# Refining an antibody against a chemoreceptor zinc-binding domain-containing protein

Target sequence: MSGLSTSAMDKRPFKGKGGSEGMSQWVLEWQHRNARALERVVRDMEAVAQESKRMPGSQWYLYLHSRKDTGQRFLMWRSYGARKHVHVSWDRMKAMLERMDASAREHYEEVNLMAQLLNAKEKAARTALNLANALLEGSEE

Starting antibody Fv: VH: QVQLVQSGAEVKKPGASVKVSCKAFGYDDDVISNHWVRQAPGQGLEWVGWIFDSIDLTKYAQKFQGRVTMTRDTSISTAYMELSRLRSDDTAVYYCARRIFTHPDFYYFVWGQGTMVTVSS VL: DIQMTQSPSSVSASVGDRVTIACRASQDIKDSLNWYQQRPGKAPQLLIYAADNLQSGVPSRFSGSGSGTDFTLTINSLQPEDFATYYCQQGSLLKSTFGGGTKLEIK

Predicted starting complex, target first:
């Protein structure tokens, strides 16, 4: 494969805006797709958080947190307290769940798996969206 | 306002498989789970299972474990239920139903029109 | 799993009557109970959500009450269009459980 590598690759970022033509449409479509994916995940996170408050025994619930610096959204367990609700790690909850009946334990385990998958999906979608936005804001050079 | 439109009626022989589709139209609050519920003639509603819209997580009623597969194609807002090794007692109307989130904290079903699946020799 | 028990399985009544339908959950579900009406040949339609909240467009003669394990749907002054089958449903993120249904028939 000799010498077919001409300067075919343009290393500059795409320079498009909401147009219907060219390669800038690819970045805009990718941005839109990931923004919608993120929105869908956050709505599912809200739903899971609300449903977690209806679980049997009601000792713990999922809270939808927002990181101030990145805007990342993620579900985390909290316990009810007399004055303040506090974060509880899943490892600590697993130890406490061993004392509960199997039905209640299974519900928490299923909800936790759901929360972990949603957290992973949010992070992936947010990262993709941030990269798309960076491409659309153009080059510094 | 969400609307759910299902594929048409099916007639199948015992041992065959059927795949029912459910397409969502309207608002973007279709990010909630997609449920399948069936109703045999003259009988009550029977939950078959569900699939999440944003992640590939499913749960099936024990009665259908190993015979049912639920999938989705989010690019066309469509959910699918496939039931294999059909028996005559699988004859029913199959509904898709989506949980609609109503703030502050409640969910209820919006239903498709139903798909009649008839299993006969 | 949560079981939902509806009673009665059928009831005969006349236009103008008051009818009460009961639903019992096998464990505490707080107010996570919905009521649906299903007319013959149609998909179910939501009447009441979260035990006692009337869905938009549902006539005020319908009401729901209860919490915990015992729930009631009441229809005041039955109309001809109310002769249908009624289902309670416990909503859960991971699973949905329906009652066995109550068929309301004209006497």
């Amino acid at each position: 494969m000799s010498g077919l590598s001409t300067s075919a690759m343009d290393k500059r970022p795409f320079k498009g805006k909401g147009g219907s033509e060219g390669m800038s449409q690819w970045v805009l479509e990718w941005q839109h797709r990931n923004a919608r994916a993120l929105e869908r995940v956050v709505r599912d996170m809200e739903a899971v958080a609300q449903e977690s408050k209806r679980m049997p025994g009601s000792q713990w619930y999922l809270y939808l947190h927002s990181r101030k610096d990145t805007g990342q959204r993620f579900l985390m367990w909290r316990s009810y307290g007399a004055r303040k609700h506090v974060h509880v790690s899943w490892d600590r909850m697993k130890a406490m769940l061993e004392r509960m009946d199997a039905s209640a334990r299974e519900h928490y385990e299923e909800v936790n798996l759901m929360a972990q998958l949603l957290n992973a999906k949010e992070k992936a979608a947010r990262t993709a969206l941030n990269l798309a936005n960076a491409l659309l804001e153009g080059s510094e050079e | 306002q969400v609307q759910l439109v299902q594929s048409g009626a099916e007639v199948k022989k015992p041992g065959a498989s059927v795949k029912v589709s459910c397409k969502a139209f309207g608002y973007d609050d279709d990010v909630i789970s997609n449920h399948w519920v069936r109703q045999a003639p003259g009988q009550g509603l029977e939950w078959v299972g569900w699939i999440f819209d944003s992640i590939d997580l499913t749960k099936y009623a024990q009665k259908f474990q190993g015979r049912v597969t639920m999938t989705r194609d989010t690019s066309i807002s469509t959910a699918y239920m496939e039931l294999s090794r059909l028996r005559s007692d699988d004859t029913a109307v199959y509904y898709c139903a989506r949980r609609i989130f109503t703030h502050p904290d409640f969910y209820y079903f919006v239903w498709g029109q139903g798909t009649m699946v008839t299993v006969s020799s | 799993d949560i079981q939902m028990t509806q009673s009665p399985s059928s009831v005969s009544a006349s236009v103008g009557d008051r009818v009460t339908i009961a639903c019992r959950a096998s464990q505490d579900i707080k107010d996570s109970l919905n009521w649906y009406q299903q007319r013959p040949g149609k998909a179910p339609q939501l009447l009441i959500y979260a035990a006692d909240n009337l869905q938009s467009g549902v006539p005020s003669r319908f009401s729901g009450s209860g919490s915990g394990t015992d729930f009631t749907l009441t229809i005041n002054s039955l109309q001809p269009e109310d002769f249908a089958t009624y289902y309670c449903q416990q909503g859960s993120l991971l699973k949905s459980t329906f009652g066995g249904g109550t068929k309301l028939e004209i006497k």

The target, a chemoreceptor zinc-binding domain-containing protein from Pseudomonadota, presents a mostly helical site. One stretch, R40 to R54, is rich in charges; another carries hydrophobic V111, M114, L117 and L118 between E110 and K121.

Residues are numbered sequentially along each chain, not by an antibody scheme. Every structure, gain, loss and tie here is computed rather than measured. Each mutant is made from, and compared with, the best design so far: the incumbent.

## 1. Heavy-chain I32H and S54M

Heavy-chain I32 grazes target D44, while S54 hydrogen-bonds to D44 and rests against it and target V41. The calculation strongly disfavors the mutant, so the starting design stays. No reliable complex emerges. Larger side chains may crowd the helix, but neither substitution can be blamed individually.

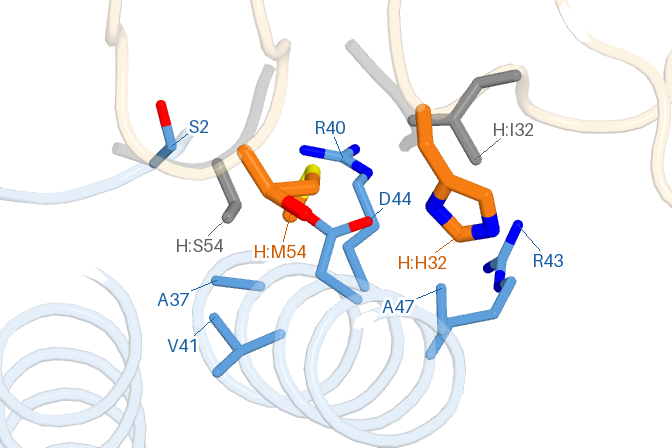
Heavy-chain I32H and S54M near target V41 and D44, with old side chains gray, new ones orange and target residues blue. Dashes in these pictures mark polar contacts in a single prediction; the discussion ignores those that don't recur across predictions.

## 2. Heavy-chain V31Q

In CDR-H1, V31 lightly contacts target R43 and D44. The mutant is predicted to bind better and becomes the incumbent. Glutamine makes the same marginal contacts, and packing elsewhere is both gained and lost, so the contacts offer no clear explanation.

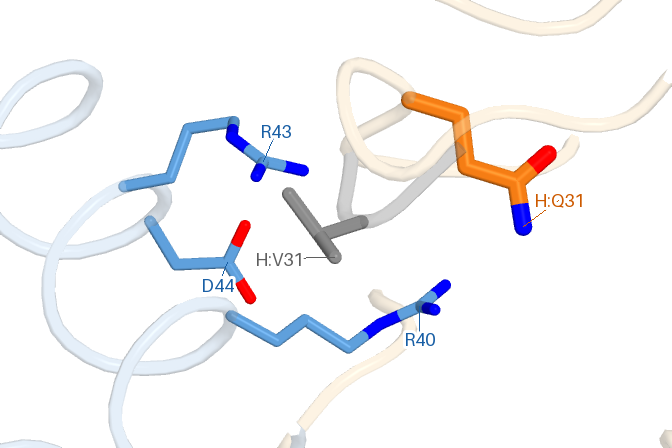
Heavy-chain V31Q beside target R40, R43 and D44.

## 3. Heavy-chain F52W, S54T and P104D

In CDR-H2, F52 lies against target D44, M114 and L118, while S54 hydrogen-bonds to target D44 and K121. In CDR-H3, P104 skims target Q50. The modelled interface improves, and all three substitutions carry forward.

W52 hydrogen-bonds to target D44 and contacts V48 and M114. T54 keeps the D44 bond and reaches target V41, while D104 has no stable partner. Tryptophan's ring NH and threonine's extra methyl plausibly suit this mixed polar and hydrophobic patch, though their contributions are not separated.

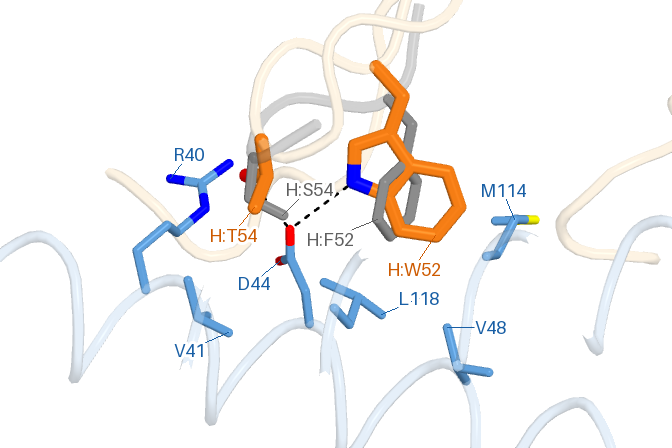
Heavy-chain F52W and S54T among target V41, D44, V48 and M114.

## 4. Heavy-chain S33Q and D105Y

Heavy-chain S33 has no lasting target contact, and D105 leans on target Q50. This pair outperforms the incumbent in silico and is kept. Q33 remains unengaged, whereas Y105 covers target E46, A47 and Q50 and makes a backbone hydrogen bond with R54. Replacing an acid near E46 with a broad ring probably helps, although an indirect effect of Q33 remains possible.

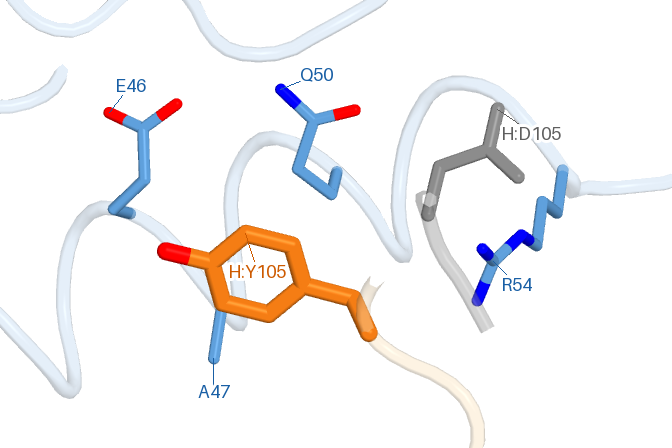
Heavy-chain D105Y with target E46, A47, Q50 and R54.

## 5. Heavy-chain F101A, Y105W and Y107L

Within CDR-H3, F101 contacts target R43, Y105 covers the patch just described, and Y107 brushes target A47, E51 and R54. Predicted binding is about the same, and the incumbent stays. W105 extends to target R43, A101 disengages, and L107 only grazes target E51. The larger ring may offset the lost phenylalanine: a tie can conceal opposing effects.

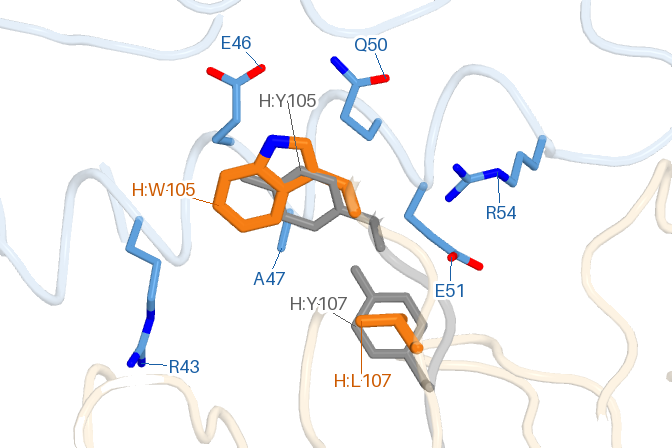
Heavy-chain Y105W and Y107L near target R43, A47, Q50 and E51.

## 6. Heavy-chain T54S with light-chain K30R and L93Y

Heavy-chain T54 contacts target V41 and D44. Light-chain K30 meets target R54, while L93 nestles against target A47, V48 and E51, with a backbone hydrogen bond to E51. The mutant is predicted to bind far worse and is dropped.

S54 keeps only its D44 hydrogen bond, and R30 adds bonds to the target backbone at K53 and M55. Y93 contacts target E51, V111 and M114 but loses its backbone bond. Tyrosine may be too bulky here, though the other substitutions could share responsibility.

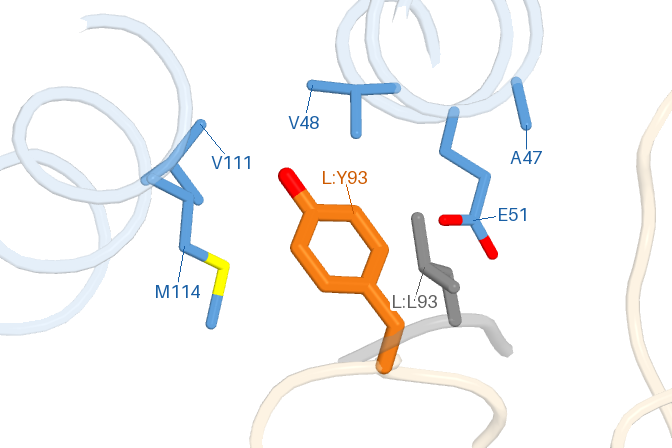
Light-chain L93Y among target A47, V48, E51, V111 and M114.

## 7. Heavy-chain D104N

In the incumbent, D104 only brushes target R54. The calculation shows no real preference, so aspartate stays. N104 finds no consistent partner, suggesting that this peripheral charge matters little.

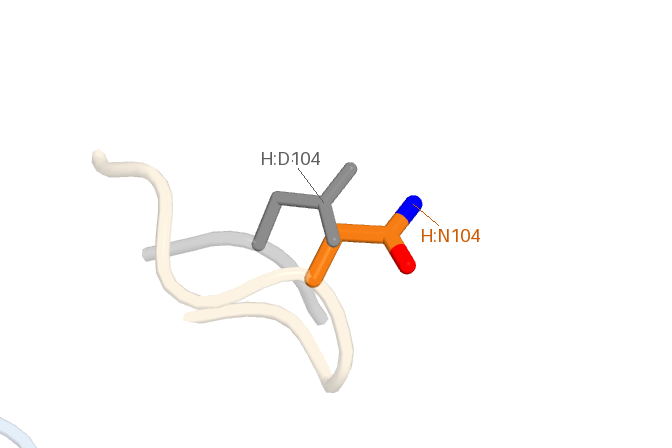
Heavy-chain D104N, with no target residue near enough to draw.

## 8. Heavy-chain D30N and Q31G

In CDR-H1, D30 skims target R43, and Q31 now makes backbone hydrogen bonds with target R40 and R43. The calculation favors the mutant, which becomes the incumbent.

Neither new residue engages the target much. Elsewhere, heavy-chain I32 gains packing with target D44, heavy-chain F101 with target A47, and heavy-chain R99 forms a salt bridge with target E51. Glycine's flexibility may let the loops settle more closely.

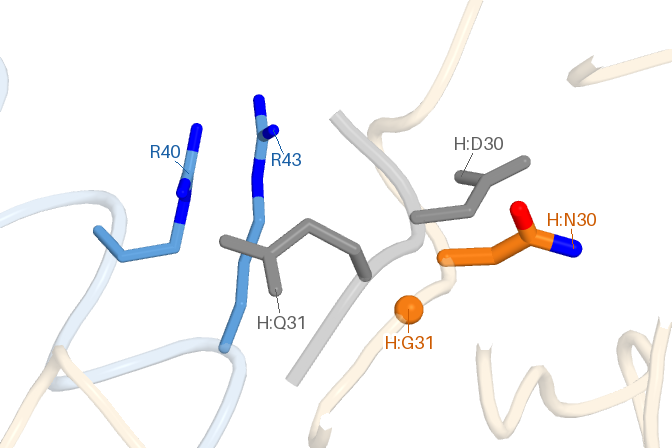
Heavy-chain D30N and Q31G beside target R40 and R43.

## 9. Heavy-chain I55V

At the hydrophobic patch, I55 touches target M114, L117 and L118. The mutant ties in silico and is not adopted. The shorter valine loses M114 but retains both leucines, which apparently suffices.

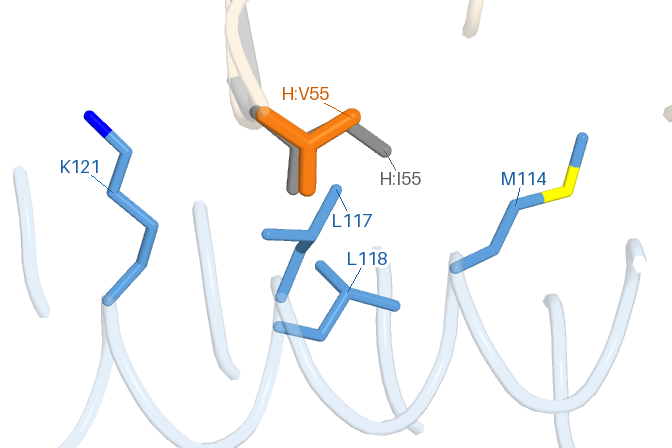
Heavy-chain I55V with target M114, L117, L118 and K121.

## 10. Light-chain L94E

In CDR-L3, L94 rests against target H107, E110 and M114. Predicted binding hardly moves, so leucine remains. E94 hydrogen-bonds to target H107 but loses M114 and sits near negatively charged E110. The new bond and these costs may cancel.

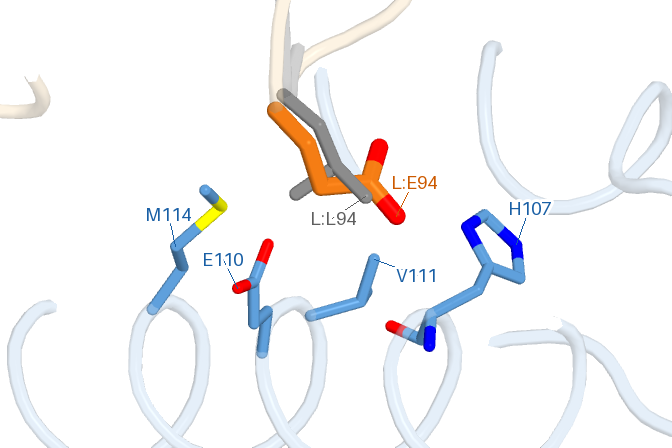
Light-chain L94E near target H107, E110 and M114.

## 11. Heavy-chain G31V

This substitution restores the starting residue where G31 grazes target D44. The modelled interface deteriorates, and glycine stays. V31 gains a backbone hydrogen bond with target R43, but heavy-chain I32, W52 and I55 lose some packing. Since valine also trails glutamine, its branching near the backbone seems a likelier problem than size.

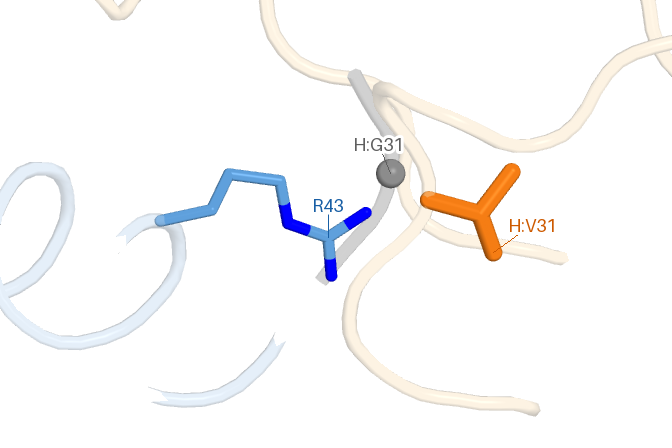
Heavy-chain G31V beside target R43.

## 12. Heavy-chain R99G and light-chain L93G

Heavy-chain R99 forms a salt bridge with target E51, while light-chain L93 contacts target V48, E51 and M114. The mutant underperforms in silico and is set aside. G93 preserves a backbone bond to E51, but the salt bridge and leucine packing vanish. Either loss could outweigh the contacts gained nearby.

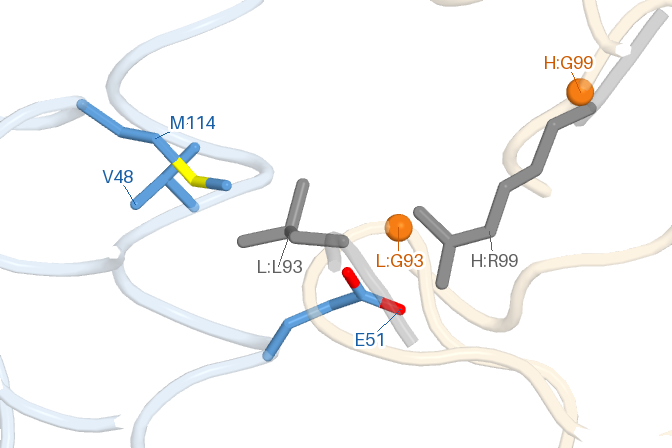
Heavy-chain R99G and light-chain L93G with target V48, E51 and M114.

## 13. Heavy-chain D29S, D56E and D104E

Heavy-chain D29 and D56 form salt bridges with target R43 and K121, respectively, and D104 now makes a backbone hydrogen bond with target R54. The computed result is essentially unchanged, leaving the incumbent in place. S29 trades its bridge for a backbone bond, E56 keeps its bridge, and E104 merely brushes R54. These positions seem tolerant of such polar replacements.

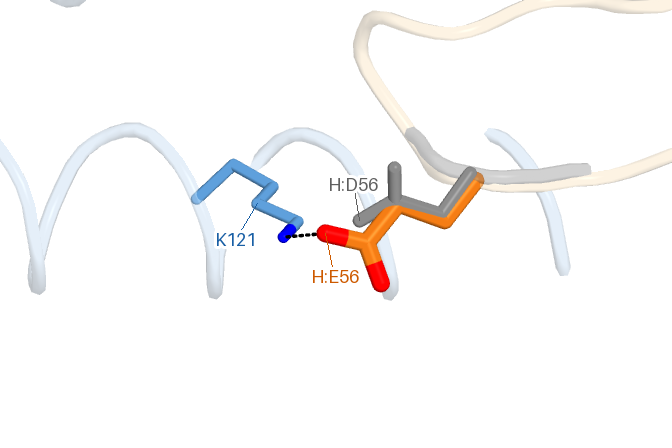
Heavy-chain D56E beside target K121.

## 14. Heavy-chain D29E, W52L and F106Y

Heavy-chain D29 pairs with target R43, and F106 lies against target R54. W52 hydrogen-bonds to target D44 while contacting V48, M114 and L118. The calculation disfavors this mutant, so the incumbent stands.

E29 touches R43 without a salt bridge, Y106 retains R54, and L52 keeps only M114. Losing tryptophan's reach and hydrogen bond is a plausible cause, but is not tested alone.

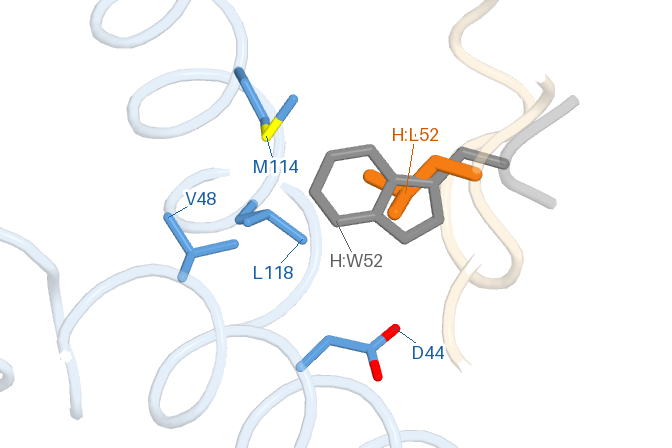
Heavy-chain W52L among target D44, V48, M114 and L118.

## What the target wants

The best design overall is mutant 8, predicted to bind far better than the start. It carries heavy-chain D30N, V31G, S33Q, F52W, S54T, P104D and D105Y, with the light chain unchanged.

Final sequence: VH: QVQLVQSGAEVKKPGASVKVSCKAFGYDDNGIQNHWVRQAPGQGLEWVGWIWDTIDLTKYAQKFQGRVTMTRDTSISTAYMELSRLRSDDTAVYYCARRIFTHDYFYYFVWGQGTMVTVSS VL: DIQMTQSPSSVSASVGDRVTIACRASQDIKDSLNWYQQRPGKAPQLLIYAADNLQSGVPSRFSGSGSGTDFTLTINSLQPEDFATYYCQQGSLLKSTFGGGTKLEIK

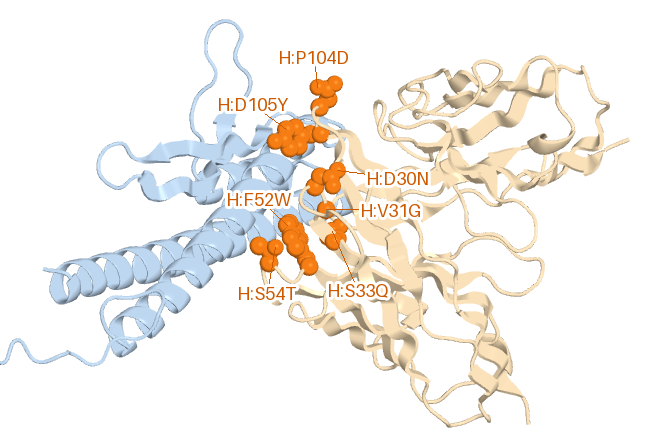
The final complex, with the target pale blue, the binder pale orange and substituted side chains as orange spheres.

The predictions favor side chains that combine packing with hydrogen bonding around target D44, as heavy-chain W52 and T54 do. They also favor a large aromatic at heavy-chain 105 over target E46, A47 and Q50, and retaining heavy-chain R99 with light-chain L93 around target E51. These preferences are inferred from grouped substitutions.

Single substitutions support glycine or glutamine over valine at heavy-chain 31, and either isoleucine or valine at heavy-chain 55 against the target's leucines. Heavy-chain 104 and light-chain 94 appear more forgiving.

The calculations argue against enlarging heavy-chain 32 and 54 together, and against the combinations that put leucine at heavy-chain 52 or tyrosine or glycine at light-chain 93.